# Mutating a helical minibinder against PilT

The starting design is a 64-residue, three-helix minibinder aimed at the bacterial twitching motility protein PilT, possibly just one domain of it.

Target sequence: MSGLTYDTGALIAAEANDRLLWSLHSAALTHGIVPTVPAGVLGEVWRGGPQHNLSRALKGCRIEPLVESRARAIGVLAASSGLDDTVDLAVTEGALRRGDAVVTSNRSDIELAAGGQRIVIHDV

Starting binder: MTLREFFEGFPESDYEKLKSSFRFLERISREMALSVYDYRLEHEEEIPEEIREFVRERRRKLRR

Predicted starting complex, target first:
């Protein structure tokens, strides 16, 4: 059983009450999967509320802070991939480290950040 | 949300996305996918025929 990492597109879909996203999210929670949201992703979608659906989705997620060790790992991935988008890199670095599938609306950015490393992606 | 409510206003143009979402569940957890498929087949009258046929075939293959 692999875990899940949510990119910005997943959380946007959650706030928009997207039926497919919520079906996935609900199934994950029912089976004890706690999706990871990198803190930078939260910063891209949170605007102070009320954002009722987003708030509800986040209650089932773990927020991963951008601590120094993560920032250094992200920097290494940036060097090897040629990307400089810290949020995309955080999503990709964390997913690779945990063996997570990534839920995203930007598959190509995640694949580029992975630099040929294998990563399972669900398009939203 | 019931399956009837889910499919109310869910356009046929999104059926391929739904199928892809089901196949994704299979990749992350066989057990999760089977649970999702079992529930849909228990309520098959609430599901479009195309989705019902897809779920039935996928469940059959996963149980092998």

The binder's first helix and the following loop lie against target Arg19 and Leu20. Its second helix sets Phe24 among largely hydrophobic target side chains and runs toward the target's N-terminus, while the third brings Met32 to target Ala27, His31 and Ile33. Every structure and binding effect here is a prediction model's presumably reasonable guess, with nothing measured. Each mutant is compared with its parent, the best design so far, and mutated residues are always the binder's.

## 1. F6L

Phe6 lies against target Arg19 and hydrogen-bonds to it through the backbone. With leucine there, predicted affinity falls sharply, and the model cannot place the binder reliably. Leucine is still hydrophobic, so the size and shape of the ring probably matter beside the arginine.

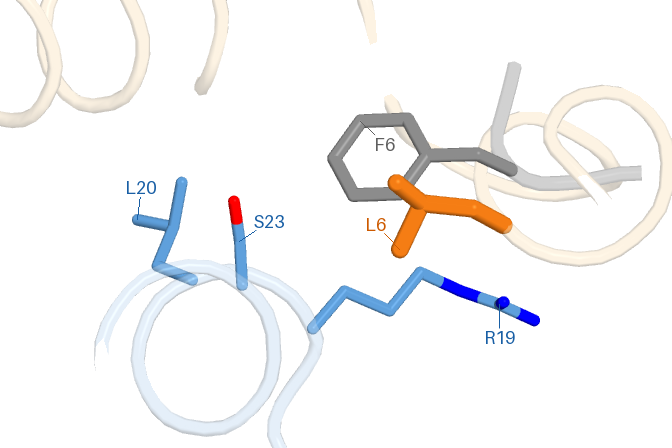
F6L near target Arg19, Leu20 and Ser23, with the old side chain gray, the new one orange and target residues blue. Dashes in these pictures mark polar contacts in a single prediction; the text goes by what most predictions agree on, which may be fewer bonds.

## 2. F10M and I28F

Phe10 covers target Arg19 and Leu20; Ile28 touches target Leu4 and shares a main-chain hydrogen bond with target Ser2. Computed binding goes down. Met10 only grazes its partners, while Phe28 spreads to target Gly3, Ile33 and Ala101 but loses the hydrogen bond. Binder Ser21 gains a bond to target His122, yet Phe24 leaves target Leu4 and Leu24, and Arg27 leaves target Val120. The new ring may be shifting the helix, though either mutation could be responsible.

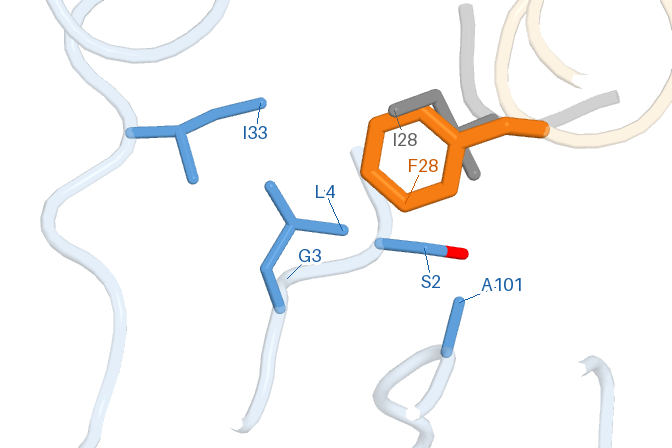
I28F among target Ser2, Gly3, Leu4, Ile33 and Ala101.

## 3. F24Y and R27P

Phe24 nestles among target Leu4, Leu24, Ala101, Val120 and His122, and Arg27 rests on Val120. This mutant is far less likely to bind, by the model, and has no dependable pose. Burying a hydroxyl and putting proline in a helix are both plausible costs.

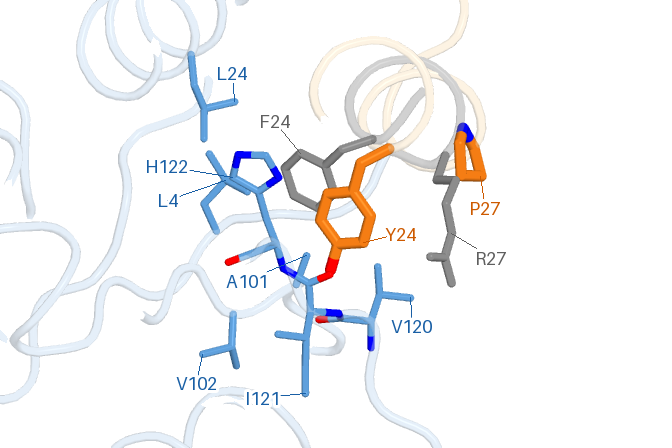
F24Y and R27P on the parent's pose, near target Leu4, Leu24, Ala101, Val120 and His122.

## 4. E5R and F6I

Glu5 just brushes target Arg19, the residue Phe6 leans on. The result is a much poorer predicted binder with no settled position. Losing the ring could be enough, as with F6L, and Arg5 may also repel the target arginine.

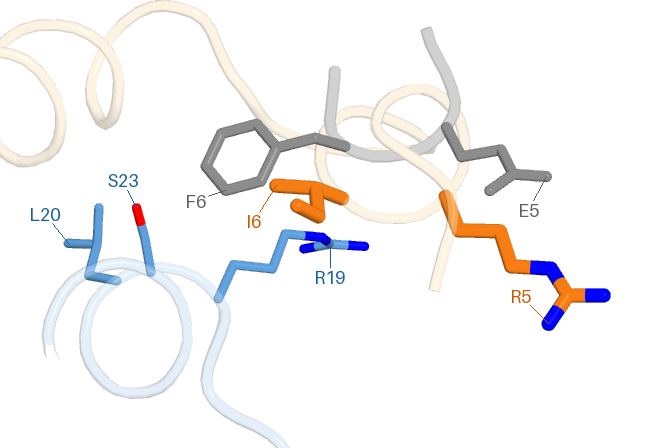
E5R and F6I beside target Arg19, Leu20 and Ser23.

## 5. I28T

Ile28, which touches target Leu4 and bonds to the backbone of target Ser2, now changes alone. Computed binding drops steeply and the placement becomes uncertain. Threonine keeps the branching but is smaller and polar, so hydrophobic bulk seems to help seat this end of the helix.

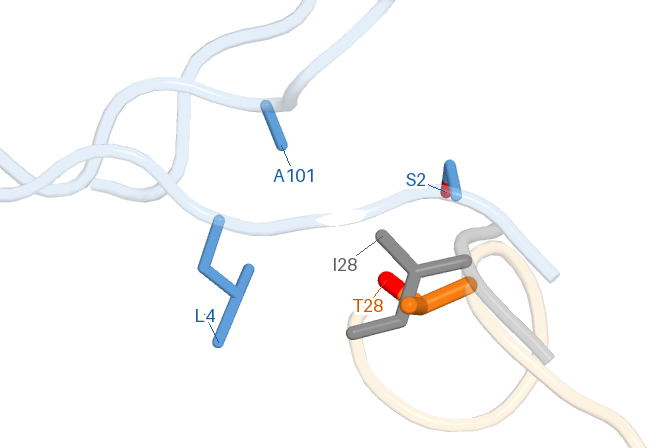
I28T near target Ser2, Leu4 and Ala101.

## 6. F6Y, K17P and S35E

Phe6 meets target Arg19, Lys17 lies on target Leu20, and Ser35 skims target His31. Predicted affinity falls a long way, leaving no trustworthy pose. Proline in the second helix is an obvious suspect, so this says little about tyrosine at position 6.

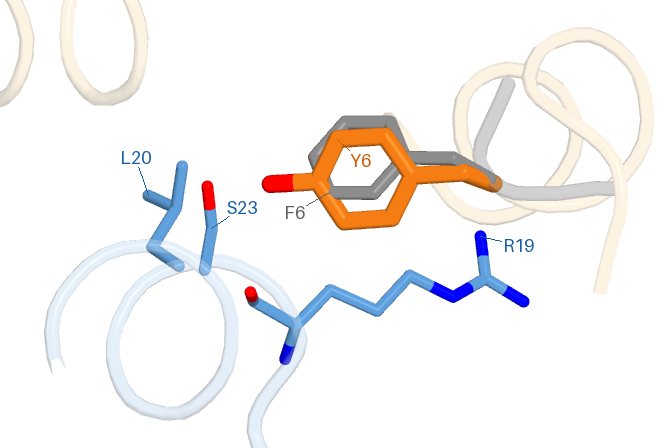
F6Y on the parent's pose, beside target Arg19, Leu20 and Ser23.

## 7. K17R

Lys17, resting on target Leu20, is replaced by the other strongly basic residue. Predicted affinity rises, and K17R is carried forward. Arg17 keeps the leucine contact and adds a salt bridge to target Asp18, presumably because its longer, forked side chain reaches the carboxylate more easily.

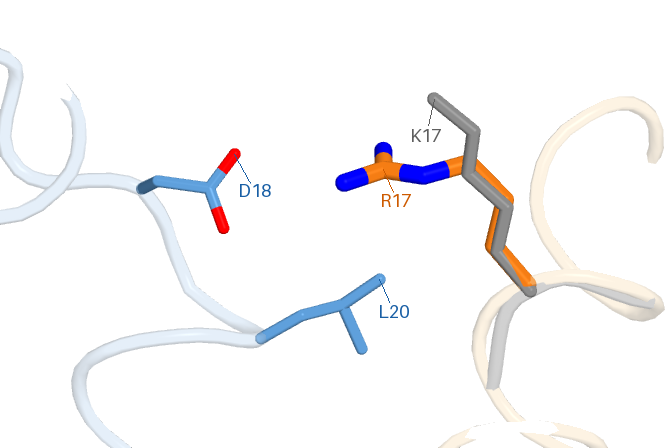
K17R with target Asp18 and Leu20.

## 8. V36I and Y39K

Val36 grazes target Ala27, and Tyr39 has no lasting contact with the target. The pair makes a poorer predicted binder. The new residues contact the target much as the old ones did, so the interface offers no explanation.

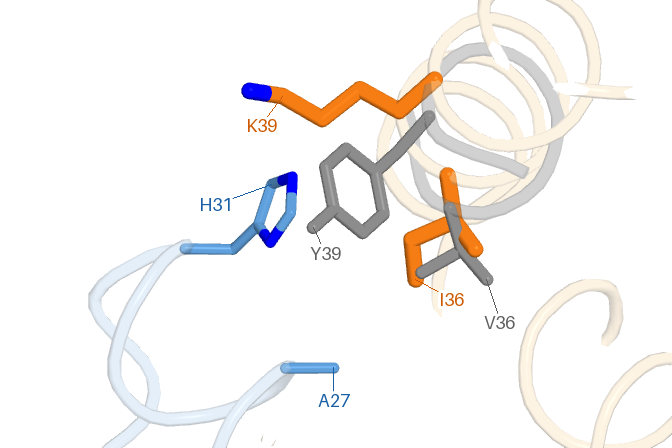
V36I and Y39K, with target Ala27 and His31.

## 9. E8R and I28L

Glu8 hydrogen-bonds to target Arg19 through its backbone, while Ile28 lies against target Ser2 and Leu4. Computed binding goes down heavily. Arg8 keeps its bond; Leu28 reaches target Ile33 but loses the main-chain bond to Ser2. Altered branching may misalign the backbone, or the added positive charge near Arg19 may be costly.

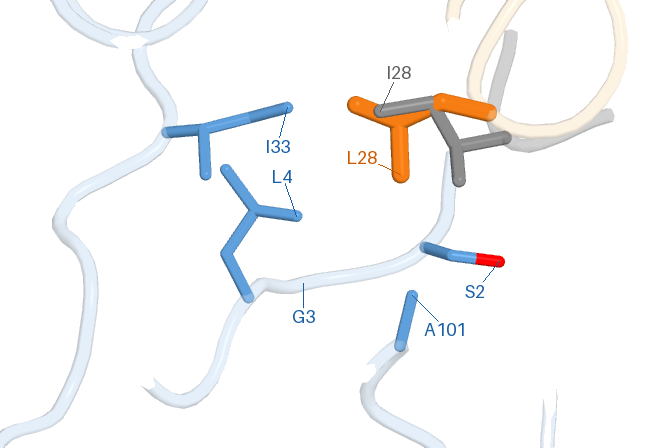
I28L among target Ser2, Gly3, Leu4, Ile33 and Ala101.

## 10. F6Q, L18V and F24Y

Phe6 contacts target Arg19, Leu18 contacts target Leu20, and Phe24 fills its pocket, here including target Ile121. By the model, binding becomes much less likely, and no clear pose emerges. Each contact becomes smaller or more polar, and the effects cannot be separated.

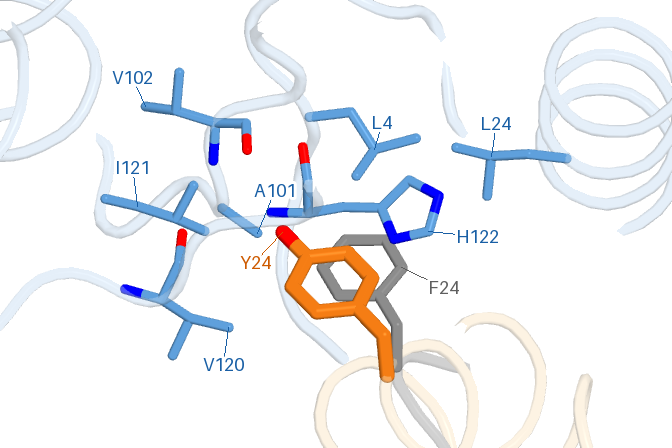
F24Y on the parent's pose, among target Leu4, Leu24, Ala101, Val120, Ile121 and His122.

## 11. E8R and M32S

Glu8 has its backbone bond to target Arg19, and Met32 spans target Ala27, His31 and Ile33. Predicted affinity plunges, and the model cannot settle on a complex. Serine is probably too short to cover that patch, although E8R is a candidate again.

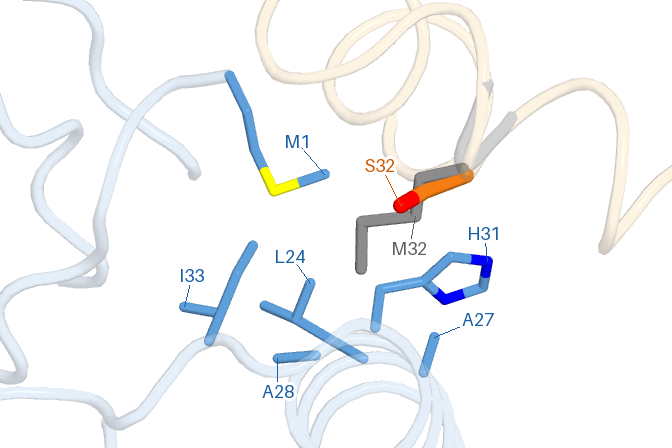
M32S on the parent's pose, near target Ala27, His31 and Ile33.

## 12. F7L and I28R

Phe7 lightly touches target Arg19, and Ile28 sits against target Ser2 and Leu4. This mutant is less likely to bind, by the model, and docks differently. Leu7 makes no persistent contact, while Arg28 hydrogen-bonds to the backbone of target Leu58 and Lys59. A long, charged side chain may not suit isoleucine's old site.

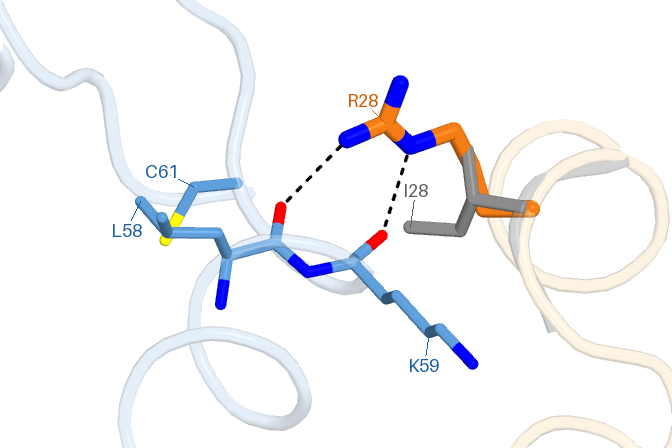
I28R with target Leu58, Lys59 and Cys61, the parent laid onto the mutant's pose.

## 13. F10L, R27E and V36I

Phe10 covers target Arg19 and Leu20, Arg27 rests on target Val120 close to target Arg118, and Val36 skims target Ala27. Computed binding goes up, and all three mutations join the parent. Leu10 and Glu27 keep the old packing, and Ile36 remains peripheral. Binder Phe6 gains target Ser23 and binder Leu25 gains target Leu24, while the backbone bonds from Phe6 and Glu8 to Arg19 disappear, as does Met32's contact with target Ile33. Relief of the repulsion with Arg118 is an attractive explanation, but no mutation is isolated.

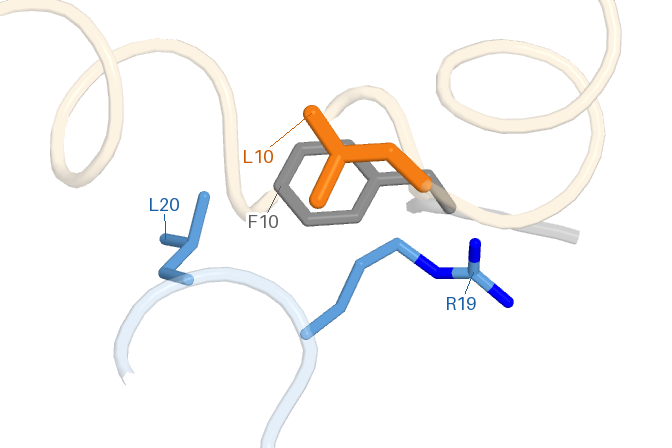
F10L against target Arg19 and Leu20.

## 14. G9Q, D14W and M32W

In this parent, Gly9 makes a backbone bond to target Arg19, Asp14 brushes target Leu20, and Met32 lies on target Ala27 and His31. The mutant is a far poorer predicted binder, without a reliable pose. Either tryptophan could crowd the interface, and glutamine may disturb the backbone at the end of the first helix.

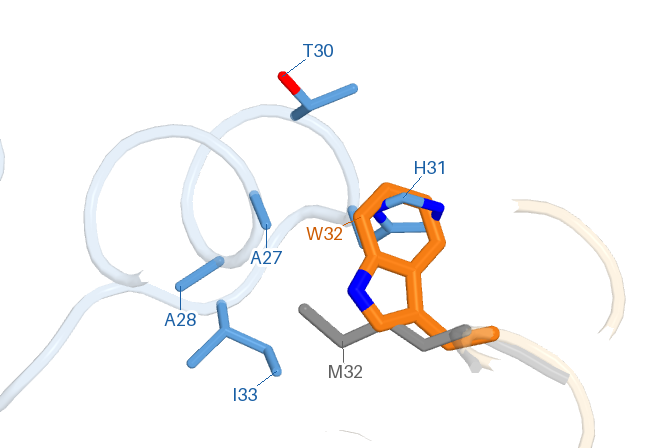
M32W on the parent's pose, near target Ala27, Thr30, His31 and Ile33.

## 15. Y39K

Tyr39, which has no regular partner on the target, now changes alone. Predicted affinity is essentially unchanged, and the parent stays. Lys39 also finds no steady partner. The earlier decline with V36I and Y39K remains unexplained, since Ile36 is present here too.

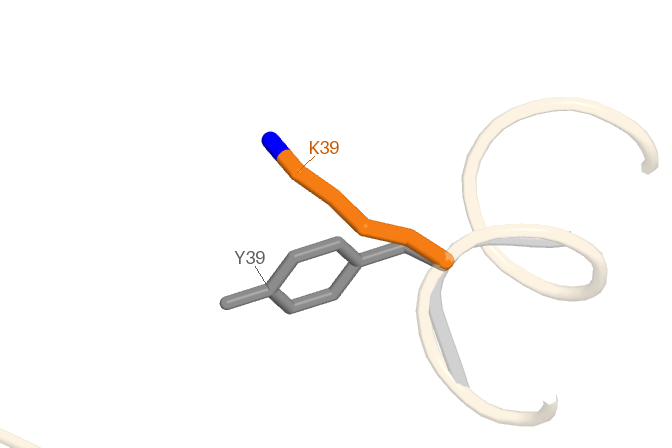
Y39K, with no target residue near enough to draw.

## 16. L25I and R40M

Leu25 touches target Leu24, whereas Arg40 makes no sustained target contact. This is a better predicted binder, and both mutations are kept. Ile25 holds the same contact, Met40 stays clear, and binder Ser21 gains a hydrogen bond to target His122. The second helix may sit a little better, though neither mutation can be credited alone.

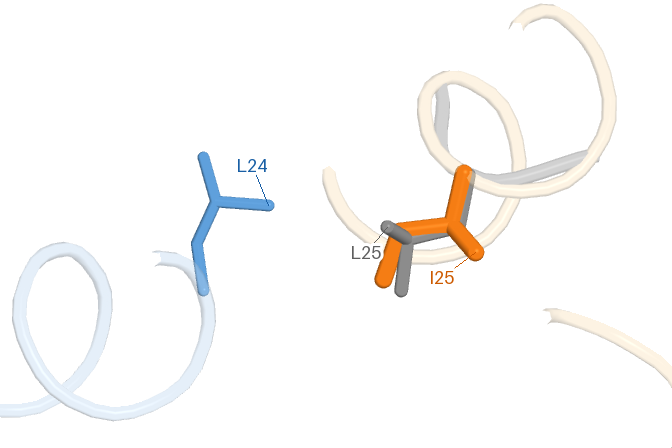
L25I against target Leu24.

## 17. G9Q and S29L

Gly9 bonds through its backbone to target Arg19, and Ser29, in the loop after the second helix, touches target Met1. Computed binding goes far down, with the pose left undefined. Both small residues may occupy spots with little room to spare.

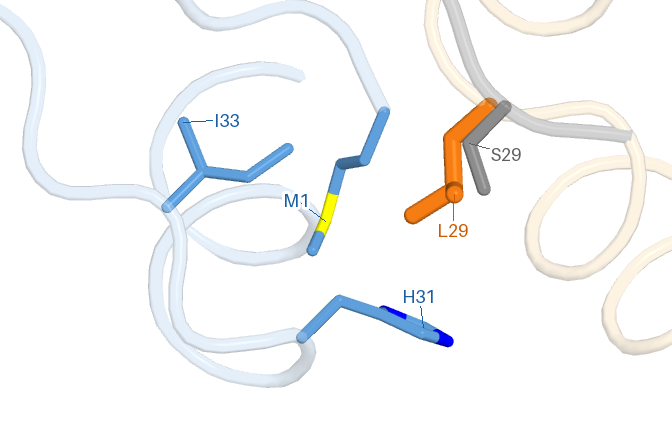
S29L near target Met1, His31 and Ile33.

## 18. I28T

Ile28 still lies against target Ser2 and shares its main-chain bond. Predicted affinity falls as drastically as before, again without a credible pose. The mutations gathered since do not appear to replace isoleucine's hydrophobic bulk.

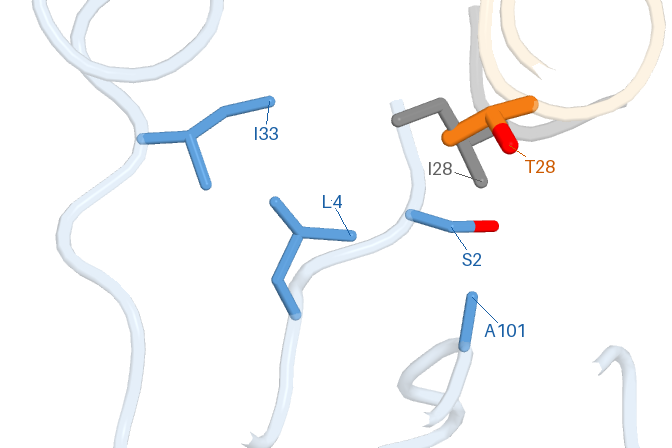
I28T beside target Ser2, Leu4, Ile33 and Ala101.

## 19. M1Y, G9P and I25T

Binder Met1 grazes target Arg19, Gly9 bonds to that arginine, and Ile25 meets target Leu24. The model rates this mutant much less likely to bind and cannot position it. Proline restricts the backbone and threonine weakens a hydrophobic contact; either might be enough.

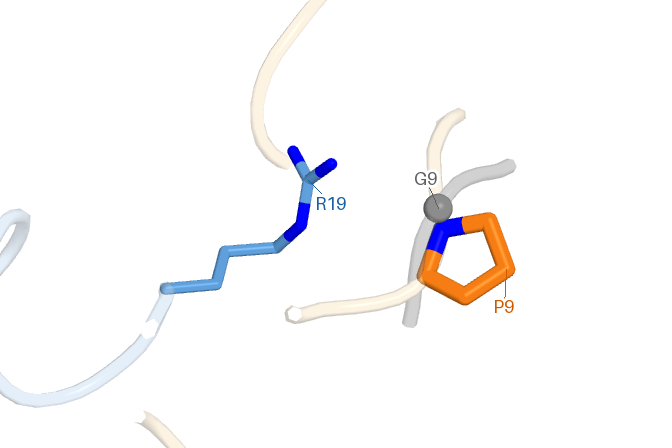
G9P on the parent's pose, beside target Arg19.

## What this target wants

The best design is mutant 16, carrying F10L, K17R, L25I, R27E, V36I and R40M. It is a far better predicted binder than the start, with a confidently modelled interface.

Final binder: MTLREFFEGLPESDYERLKSSFRFIEEISREMALSIYDYMLEHEEEIPEEIREFVRERRRKLRR

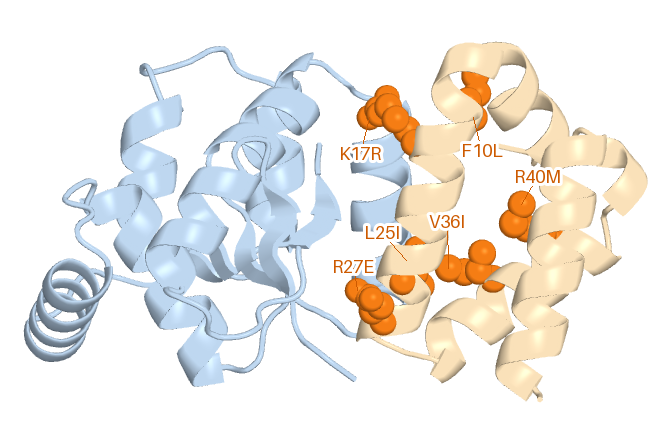
The final complex, with the target pale blue, the binder pale orange and the side chains changed from the start as orange spheres.

The predictions favor a hydrophobic center on the binder: Phe24 in the pocket of target Leu4, Leu24, Ala101, Val103, Val120, Ile121 and His122, with Ile25 alongside. On one flank, Ile28 holds the main-chain bond to target Ser2 and Met32 covers target Ala27 and His31. On the other, Phe6, Leu10 and Leu18 cover target Arg19 and Leu20.

Around this center, the model prefers arginine at binder position 17, paired with target Asp18, the only gain traced to a single mutation. The best design also has Ser21 bonded to target His122, and glutamate replacing the arginine that sat near target Arg118.

The clearest things to avoid are leucine for Phe6 and threonine for Ile28, and no other replacement at either position appears in a better predicted binder. Combined mutations argue more tentatively against tyrosine at 24, arginine at 8, helical prolines, enlarging Gly9 or Ser29, and a much smaller or larger residue at 32.